# A nanobody at the surface of a prolyl isomerase

A protein surface that mixes oily side chains, charged groups and exposed backbone poses an awkward chemical problem. A binder has to displace water from the nonpolar parts without leaving the polar ones buried and unpaired. The surface here belonged to a peptidyl-prolyl cis-trans isomerase, an enzyme that speeds rotation about the peptide bond preceding proline, and the binder was a 118-residue nanobody.

Target sequence: MPRVLLKTTKGDLVVELYENEAPQTVGNFVHLVETGFYNGLSFHRVLPGFMAQAGCPRGDGGGGPGYDIYCECYASQHRNHFRGTLSMAHAGRDTGGSQFFLTFRRTPHLDGRHTVFGRVVEGLDVLARLQRIDPSAPGRKPEPDRITEAKVLRKRDHEYRPVKVQ

Starting nanobody: QVQLQESGGGLVQAGGSLRLSCAGSGRTSGITLMAWFRQAPGKEREFVSSIAIASGSTVYRDSVKGRFTIARDNAANAVYLQMNSLKPEDTAVYYCAARRLESVGFYWGQGTQVTVSS

Folding the sequences together gives this model.
């Protein structure tokens, strides 16, 4: 369905979005892409054998778009995490905002706990080359990779907007 | 599950000091990062400071650097935030947060109010 290009400091990624399974999460993500929210944001947490996390405007994991969205992972029809899965980061139920992650492999412990809303369809090799950064590990941290630009390649003919938690 | 309880908030005059504490309980093994966030009325929650559990490495928001110090009690899975030279703009509810290695997000405490009067 919808497709988004993420241009990064390691090359381009294209994600396809599961609008039918996660309509509110996709609506928010497309909205943030179209407003330029992701431009310049870092992959601030990239853990070997796990996932790459981005979308924090502060670059430290504590930031978001100024609102929360509902999780869409509790219905029986939720999608699971496989290699190259696009999923919503959060700090608990219904606290997602702008932060997302891309998995390096299957992560069954996240199934039903994070909204899977897309997958990488081009650039798995780019994803694999993202600079590893563990904020909790000892030592100096390397310069993170960044999203230099995010843009919608394809979407359906309707409005994409967040549904905000009150 | 990780449960976090903050304490030490209160009312203090500008230029004063407070020490916040956060005690963790429950599934505290595997916590790799503990942090403080704050939220003023009408504003989004913002990062204040963090400490990596294994290394002791710390990060500070620029506006608090040199005034706030985060420290950890290794035995207790507890962290402290020493807040010196407090300013009215530091007024907020302060939240303790913890992240496990296998988690994407944080576990949060209930918050403690800090009010700095001029």
């Amino acid at each position: 369905m919808p497709r988004v290009l993420l241009k990064t400091t390691k090359g381009d990624l294209v994600v396809e979005l599961y609008e039918n399974e996660a309509p509110q999460t996709v609506g928010n993500f497309v909205h943030l892409v179209e407003t330029g929210f992701y431009n310049g944001l870092s992959f601030h947490r990239v853990l070997p054998g796990f996932m790459a996390q981005a979308g924090c405007p502060r670059g430290d994991g504590g930031g978001g778009p100024g609102y929360d969205i509902y999780c869409e992972c509790y219905a029986s029809q939720h999608r699971n995490h496989f290699r190259g899965t696009l999923s919503m980061a959060h700090a608990g139920r219904d606290t997602g905002g702008s932060q997302f992650f891309l998995t390096f492999r299957r992560t069954p412990h996240l199934d039903g706990r994070h909204t899977v809303f897309g997958r990488v369809v081009e650039g798995l090799d780019v994803l694999a080359r993202l600079q590893r950064i563990d904020p909790s590990a000892p030592g100096r941290k390397p310069e993170p990779d960044r999203i230099t630009e995010a843009k919608v390649l394809r979407k359906r003919d309707h409005e994409y907007r967040p549904v905000k938690v009150q | 599950q990780v449960q976090l309880q903050e304490s030490g908030g209160g009312l203090v005059q500008a230029g004063g000091s407070l020490r916040l504490s956060c005690a963790g309980s429950g599934r505290t093994s595997g916590i790799t990062l503990m942090a403080w966030f704050r939220q003023a009325p009408g504003k989004e929650r913002e990062f204040v400071s963090s400490i990596a559990i294994a290394s002791g490495s710390t990060v500070y928001r620029d506006s608090v650097k040199g005034r706030f110090t985060i420290a950890r009690d290794n035995a207790a899975n507890a962290v402290y935030l020493q807040m010196n030279s407090l300013k009215p703009e530091d007024t907020a509810v302060y939240y303790c947060a913890a992240r496990r290695l296998e988690s994407v997000g944080f576990y949060w405490g209930q918050g403690t109010q800090v009010t700095v009067s001029s």

Every structure, and every verdict on whether a change helped or hurt binding, came from computation rather than measurement. In each round a script altered the template, meaning the best design up to then. Residues are numbered sequentially along each chain, not by an antibody scheme. The starting nanobody could not be placed on the target with confidence.

## The flanks of the CDR loops

Round 1 made T32M/F106L, in CDR1 and CDR3, and the predicted interaction with the target was weakened. One change replaced a small hydroxyl side chain with a long, flexible, nonpolar one, and the other traded an aromatic ring for a branched aliphatic group. Neither template nor variant had a reliable pose, so no contact could account for the result.

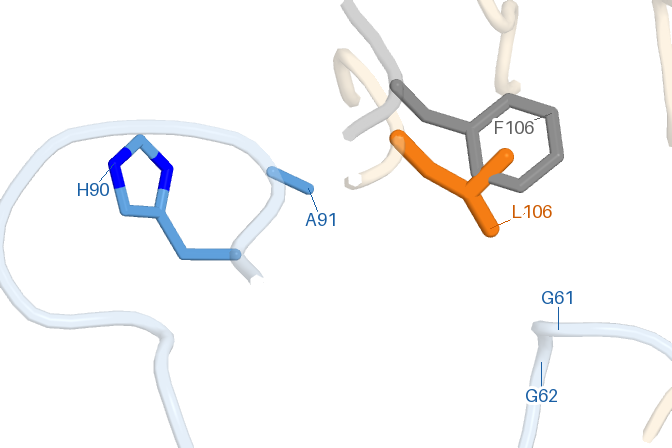
The F106L change beside target G61, G62, H90 and A91, with the old side chain in gray, the new one in orange and target residues in blue, as in the other close-ups. Throughout, dashed lines are the polar contacts of just the one model drawn; the discussion ignores those that don't recur across predictions.

Round 2 tried F106M alone, and the binder was expected to bind less readily. Methionine kept this CDR3 position hydrophobic while making it more pliable, but the placement on the target remained uncertain.

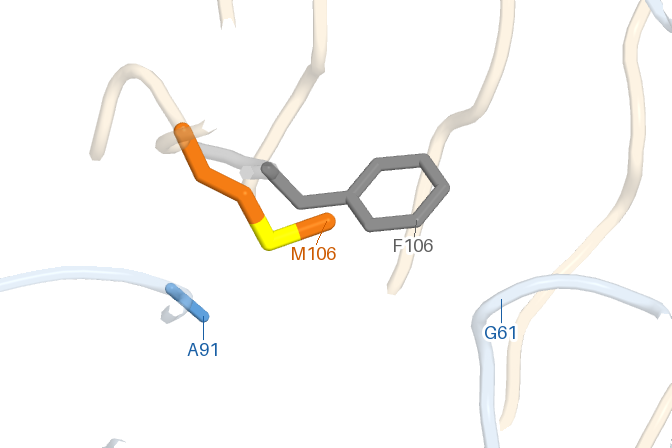
The F106M change with target G61 and A91.

Round 3 combined S57R/G105A/F106L, for a predicted loss of affinity. It added a positive charge to CDR2 and, in CDR3, restricted a glycine's backbone freedom next to the leucine substitution. No dependable binding geometry emerged, and the three effects could not be separated.

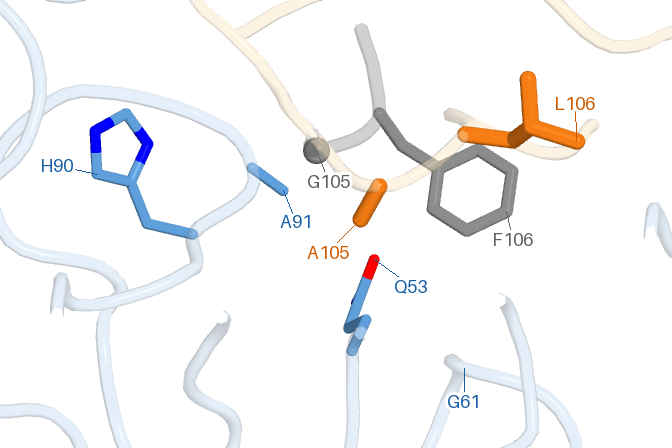
The G105A and F106L changes with target Q53, G61, H90 and A91.

In round 4, S55K came out weaker than the template in the prediction. A short CDR2 serine became a long, positively charged lysine, but with both complexes poorly defined, neither could be assigned a partner on the target.

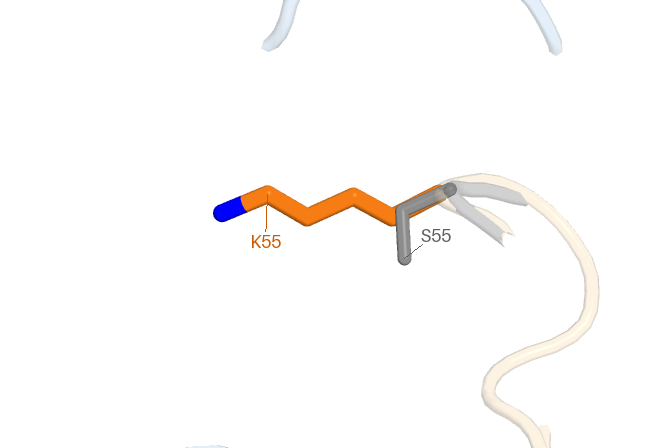
The S55K change, with the old binder laid onto the new pose and no target residue near enough to draw.

Round 5 tested F106L by itself, and it was predicted to perform worse than the template. Again there was no trustworthy pose. Both aliphatic replacements for the binder's F106 had now fallen short on their own, and the starting sequence remained the template.

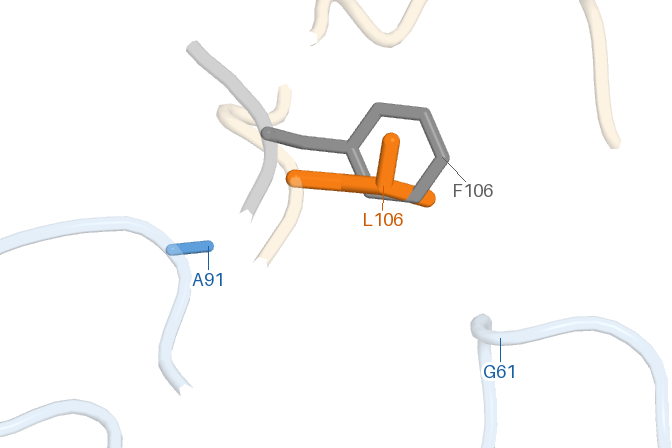
The F106L change with target G61 and A91.

## CDR3 and its neighbours

Round 6 introduced L101R/S103D in CDR3, and the modelled interaction was greatly strengthened. Where there had been no settled pose, there was now a readable interface. The binder's R101 lay against target L47 and hydrogen-bonded to the backbone of target P48, while D103 formed a salt bridge with target R113. Both new residues also used their own backbones to hydrogen-bond to target R45.

The chemistry made sense: an arginine has an aliphatic stem that can rest on a leucine while its tip reaches a carbonyl, and an aspartate offers a target arginine the countercharge that serine cannot. Together they may have fixed the position of the loop, though neither was tested alone. Both were carried forward.

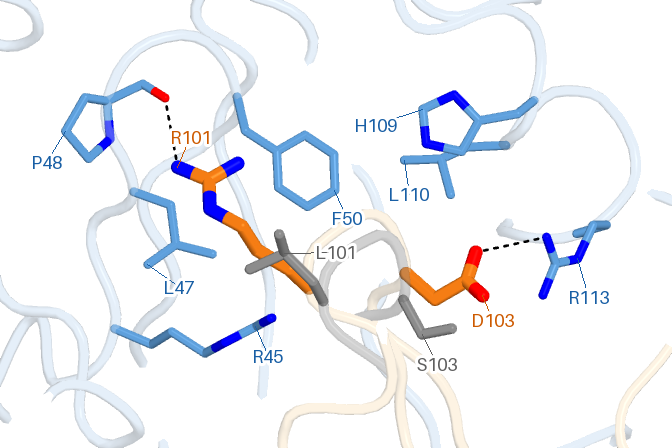
The L101R and S103D changes with target R45, L47, P48, F50, H109, L110 and R113.

Round 7 made A52G/I53W/F106M, and the binder was predicted to bind more readily. In CDR2, shrinking A52 to glycine reduced its contact with target S136 to a graze, and position 53 had no consistent partner as either isoleucine or tryptophan. In CDR3, F106 had only brushed target H90 and A91, whereas M106 settled against target G61, where the absence of a side chain lets a flexible methionine approach the backbone.

The binder's framework shifted too. F37 met target D60, E44 formed a salt bridge with target R58, and W108 left target A91. In CDR3, E102 gained a hydrogen bond to target H109. F106M had been unfavorable in round 2, so it either depended on the new context or was carried by its companions. All three changes entered the template.

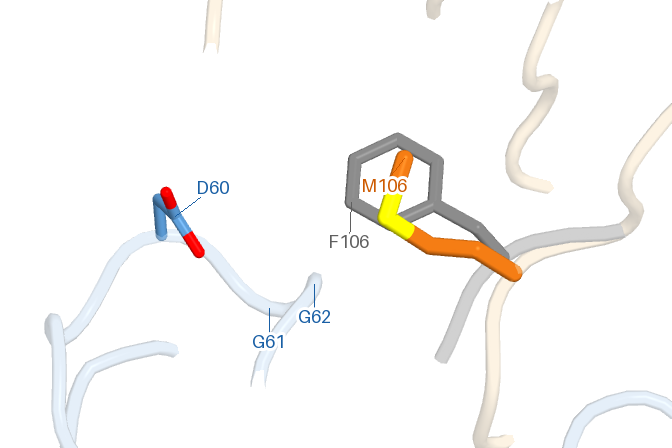
The F106M change with target D60, G61 and G62, the old binder laid onto the new pose.

Round 8, R100L, gave a large predicted loss of affinity. The binder's R100, in CDR3, had hydrogen-bonded to target R45 through its backbone, and with leucine there the pose was no longer reliable. Leucine has the same backbone groups, so that bond alone did not explain the result. The arginine may have helped to hold the loop in shape.

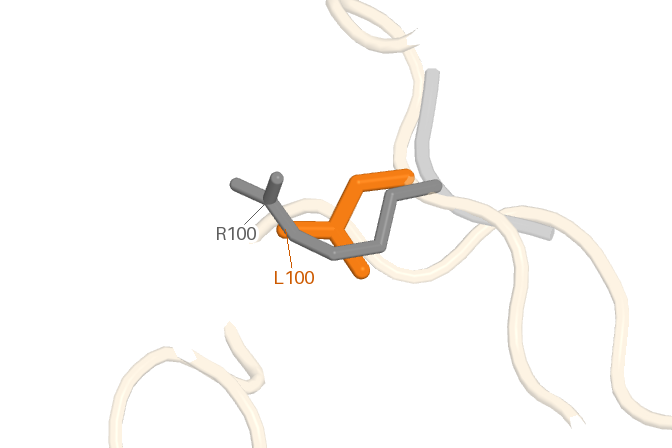
The R100L change, with no target residue close enough to be drawn.

## The target's proline-rich loop and H109 helix

Round 9 changed all three CDRs with L33F/G52S/Y107W, and the variant was computed to be far weaker than the template. The binder's L33 had rested on target S136, but phenylalanine found no lasting contact. Other positions appeared to gain: S52 hydrogen-bonded to the backbone of target S136, W107 pressed on target R113 where tyrosine had only skimmed it, V104 reached target H114, and W108 bonded to the backbone of target A91.

Against that, the framework contacts with target D60 and R58 made by F37 and E44 disappeared, as did the contact of binder S57 with target P138. The added bulk plausibly tilted the nanobody, and the new contacts did not make up for the old.

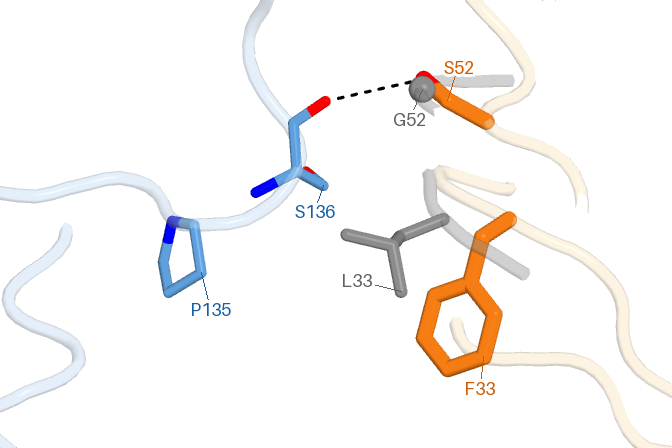
The L33F and G52S changes with target P135 and S136.

In round 10, E102R was predicted to perform much worse than the template. The binder's E102 had formed a salt bridge with target R105, and had both lain against and hydrogen-bonded to H109, in a target helix. The arginine variant could not be confidently docked. Reversing the charge would have set one positive group against another, the likeliest reason for the loss.

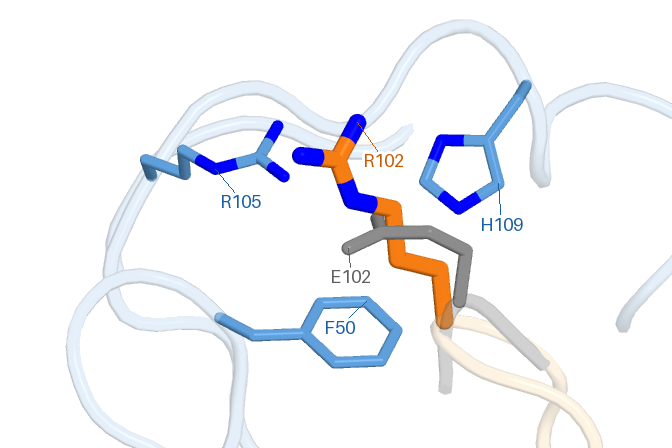
The E102R change with target F50, R105 and H109, the variant laid onto the earlier design's pose.

With S57N in round 11, the predicted interaction was greatly weakened. The CDR2 serine had sat against target P138, whereas asparagine only grazed A137, P138 and G139. Farther off, binder W108 regained target A91, but F37 lost target D60, R100 lost its backbone bond to target R45, and E102 lost a hydrogen bond to target H109. A larger side chain at this edge seems to have disturbed the seating of the whole binder.

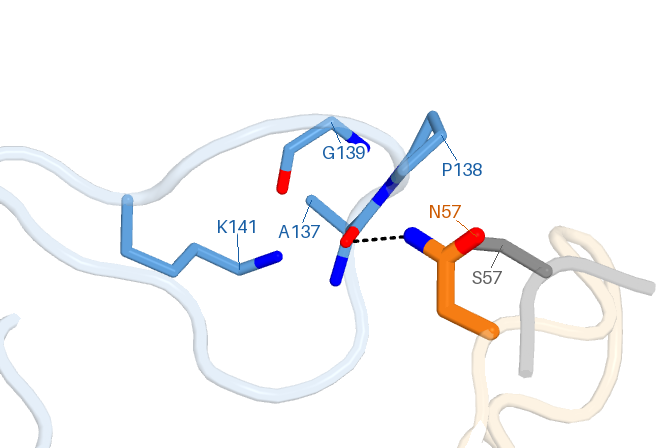
The S57N change with target A137, P138, G139 and K141.

Round 12 paired R99K/G105N in CDR3, and the binder was expected to bind far less readily. Its R99 had lain against target R45, like charge beside like charge, and G105 had lightly touched target Q53 and H90. The variant had no dependable pose. Lysine retained the positive charge, and asparagine added bulk where glycine may have been needed for a close fit, but the blame could not be divided.

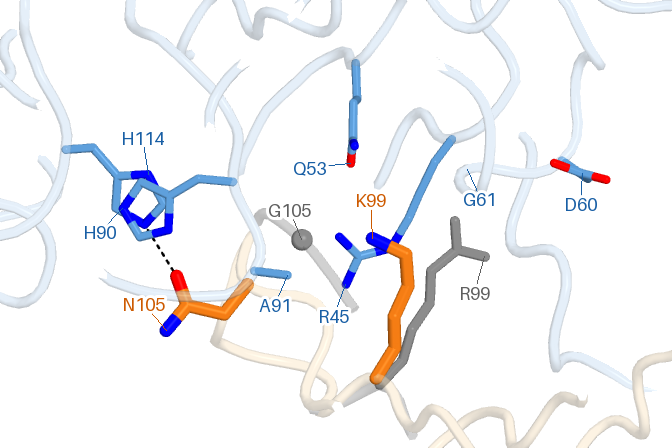
The R99K and G105N changes with target R45, Q53, D60, G61, H90, A91 and H114.

Round 13, G52P/E102D, brought a large predicted loss of affinity. The CDR2 proline made fuller contact with target S136 than glycine had. In CDR3, aspartate kept the backbone hydrogen bond to target H109 but lost the rest of that contact, along with the salt bridge to target R105. It had the same charge as glutamate but, being one methylene shorter, apparently lacked the reach.

The wider rearrangement recalled round 9. Binder V104 and W108 engaged target H114 and A91, and R101 paired with target D134, while L33, F37 and E44 lost target S136, D60 and R58. Both variants had enlarged position 52, which made it a suspect, although it was never changed alone.

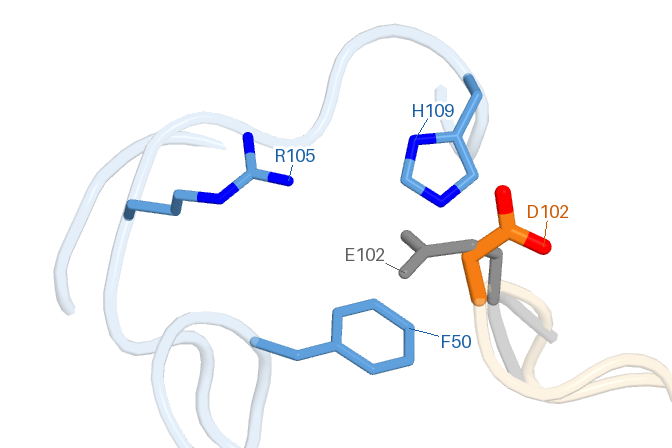
The E102D change with target F50, R105 and H109.

## Around target R45 and P138

Round 14 made R99T, which was predicted to be much stronger than the template. The old CDR3 arginine had touched target R45 at the price of bringing positive charges together. Threonine made no persistent contact with the target, and the binder's L33 now reached target P135. The gain most plausibly came from relieving repulsion, something the lysine of round 12 could not have done. Giving up a contact paid off here, and R99T joined the template.

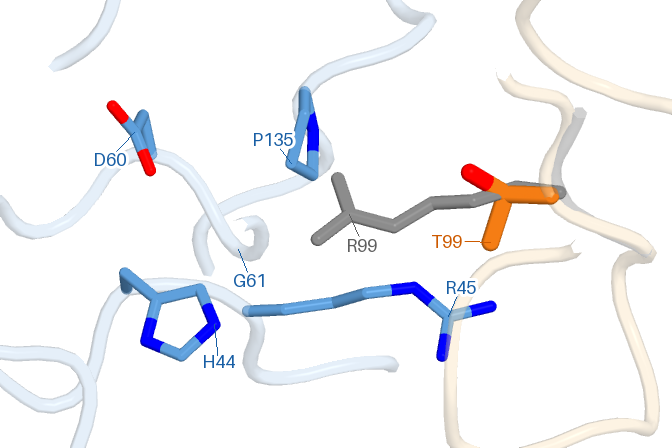
The R99T change with target H44, R45, D60, G61 and P135.

In round 15, S57I was predicted to perform far worse than the template. Isoleucine lay against target P138 just as serine had, and the only contact lost was between binder F47, in the framework, and target D60. That hardly explained so large a drop. Still, a polar and a nonpolar replacement had each now done badly alone, suggesting that small size mattered at position 57.

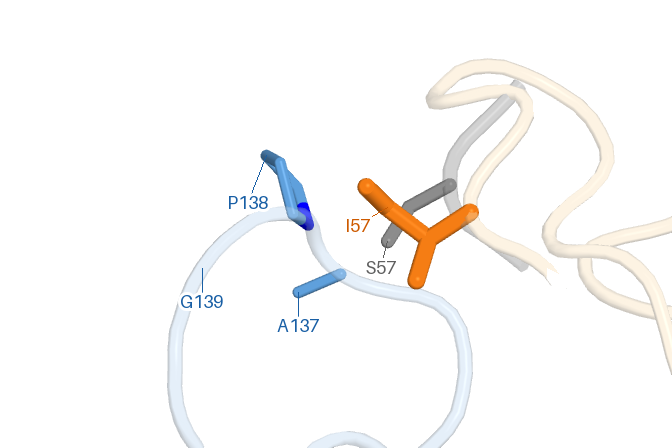
The S57I change with target A137, P138 and G139.

Round 16 combined S55N/R100T/D103N, and the modelled interaction was greatly weakened. In the template, binder S55 had hydrogen-bonded to the backbone of target S136 and rested on P138. R100 and D103 had bonded through their backbones to target R45, and D103 had paired with target R113. The variant had no reliable pose. Neutralizing D103 removed the charge needed for that salt bridge, but replacing R100 had already proved costly in round 8, so no single cause could be assigned.

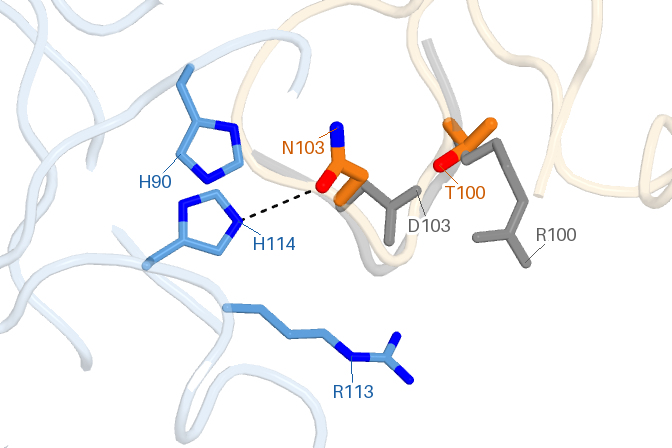
The D103N and R100T changes with target H90, R113 and H114.

## The interface as a whole

The best design was the round 14 template, A52G/I53W/R99T/L101R/S103D/F106M relative to the start. It had a confidently modelled interface and far better predicted binding than the starting nanobody.

Final nanobody: QVQLQESGGGLVQAGGSLRLSCAGSGRTSGITLMAWFRQAPGKEREFVSSIGWASGSTVYRDSVKGRFTIARDNAANAVYLQMNSLKPEDTAVYYCAATRREDVGMYWGQGTQVTVSS

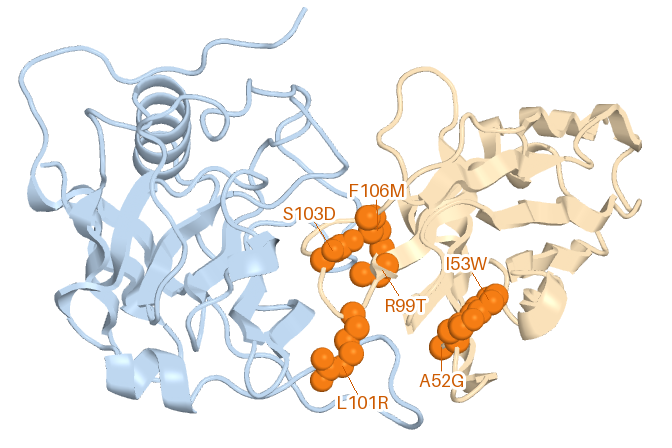
The whole final complex, with the target in pale blue, the binder in pale orange and side chains that differ from the start as orange spheres.

The predictions favored a CDR3 that presents its backbone at positions 100, 101 and 103 to target R45, with arginines at 100 and 101. They favored a full-length glutamate at 102 for target R105 and H109, and an aspartate at 103 for target R113. The binder's V104, never varied, supplied a compact hydrophobic side chain to the pocket of target F50, M51, Q53, A89 and F101, and shared a backbone hydrogen bond with target H90.

Around this core, the favored arrangement placed binder L33 and the small serines at 55 and 57 along the target's P135 to P138 loop. On the other side, binder F37, F47, M106 and W108 covered target D60 to G62, with E44 pairing with target R58. One like-charge approach, binder R27 near target R113, remained untested.

The predictions argued against a positive charge at binder position 99 or 102, replacing R100, and enlarging S57. Less certainly, they argued against a shorter acid at 102 or extra bulk at 52 and 105. Above all, they favored complementary charges around the target's arginines and side chains modest enough to let CDR3, CDR2 and the framework sit down together.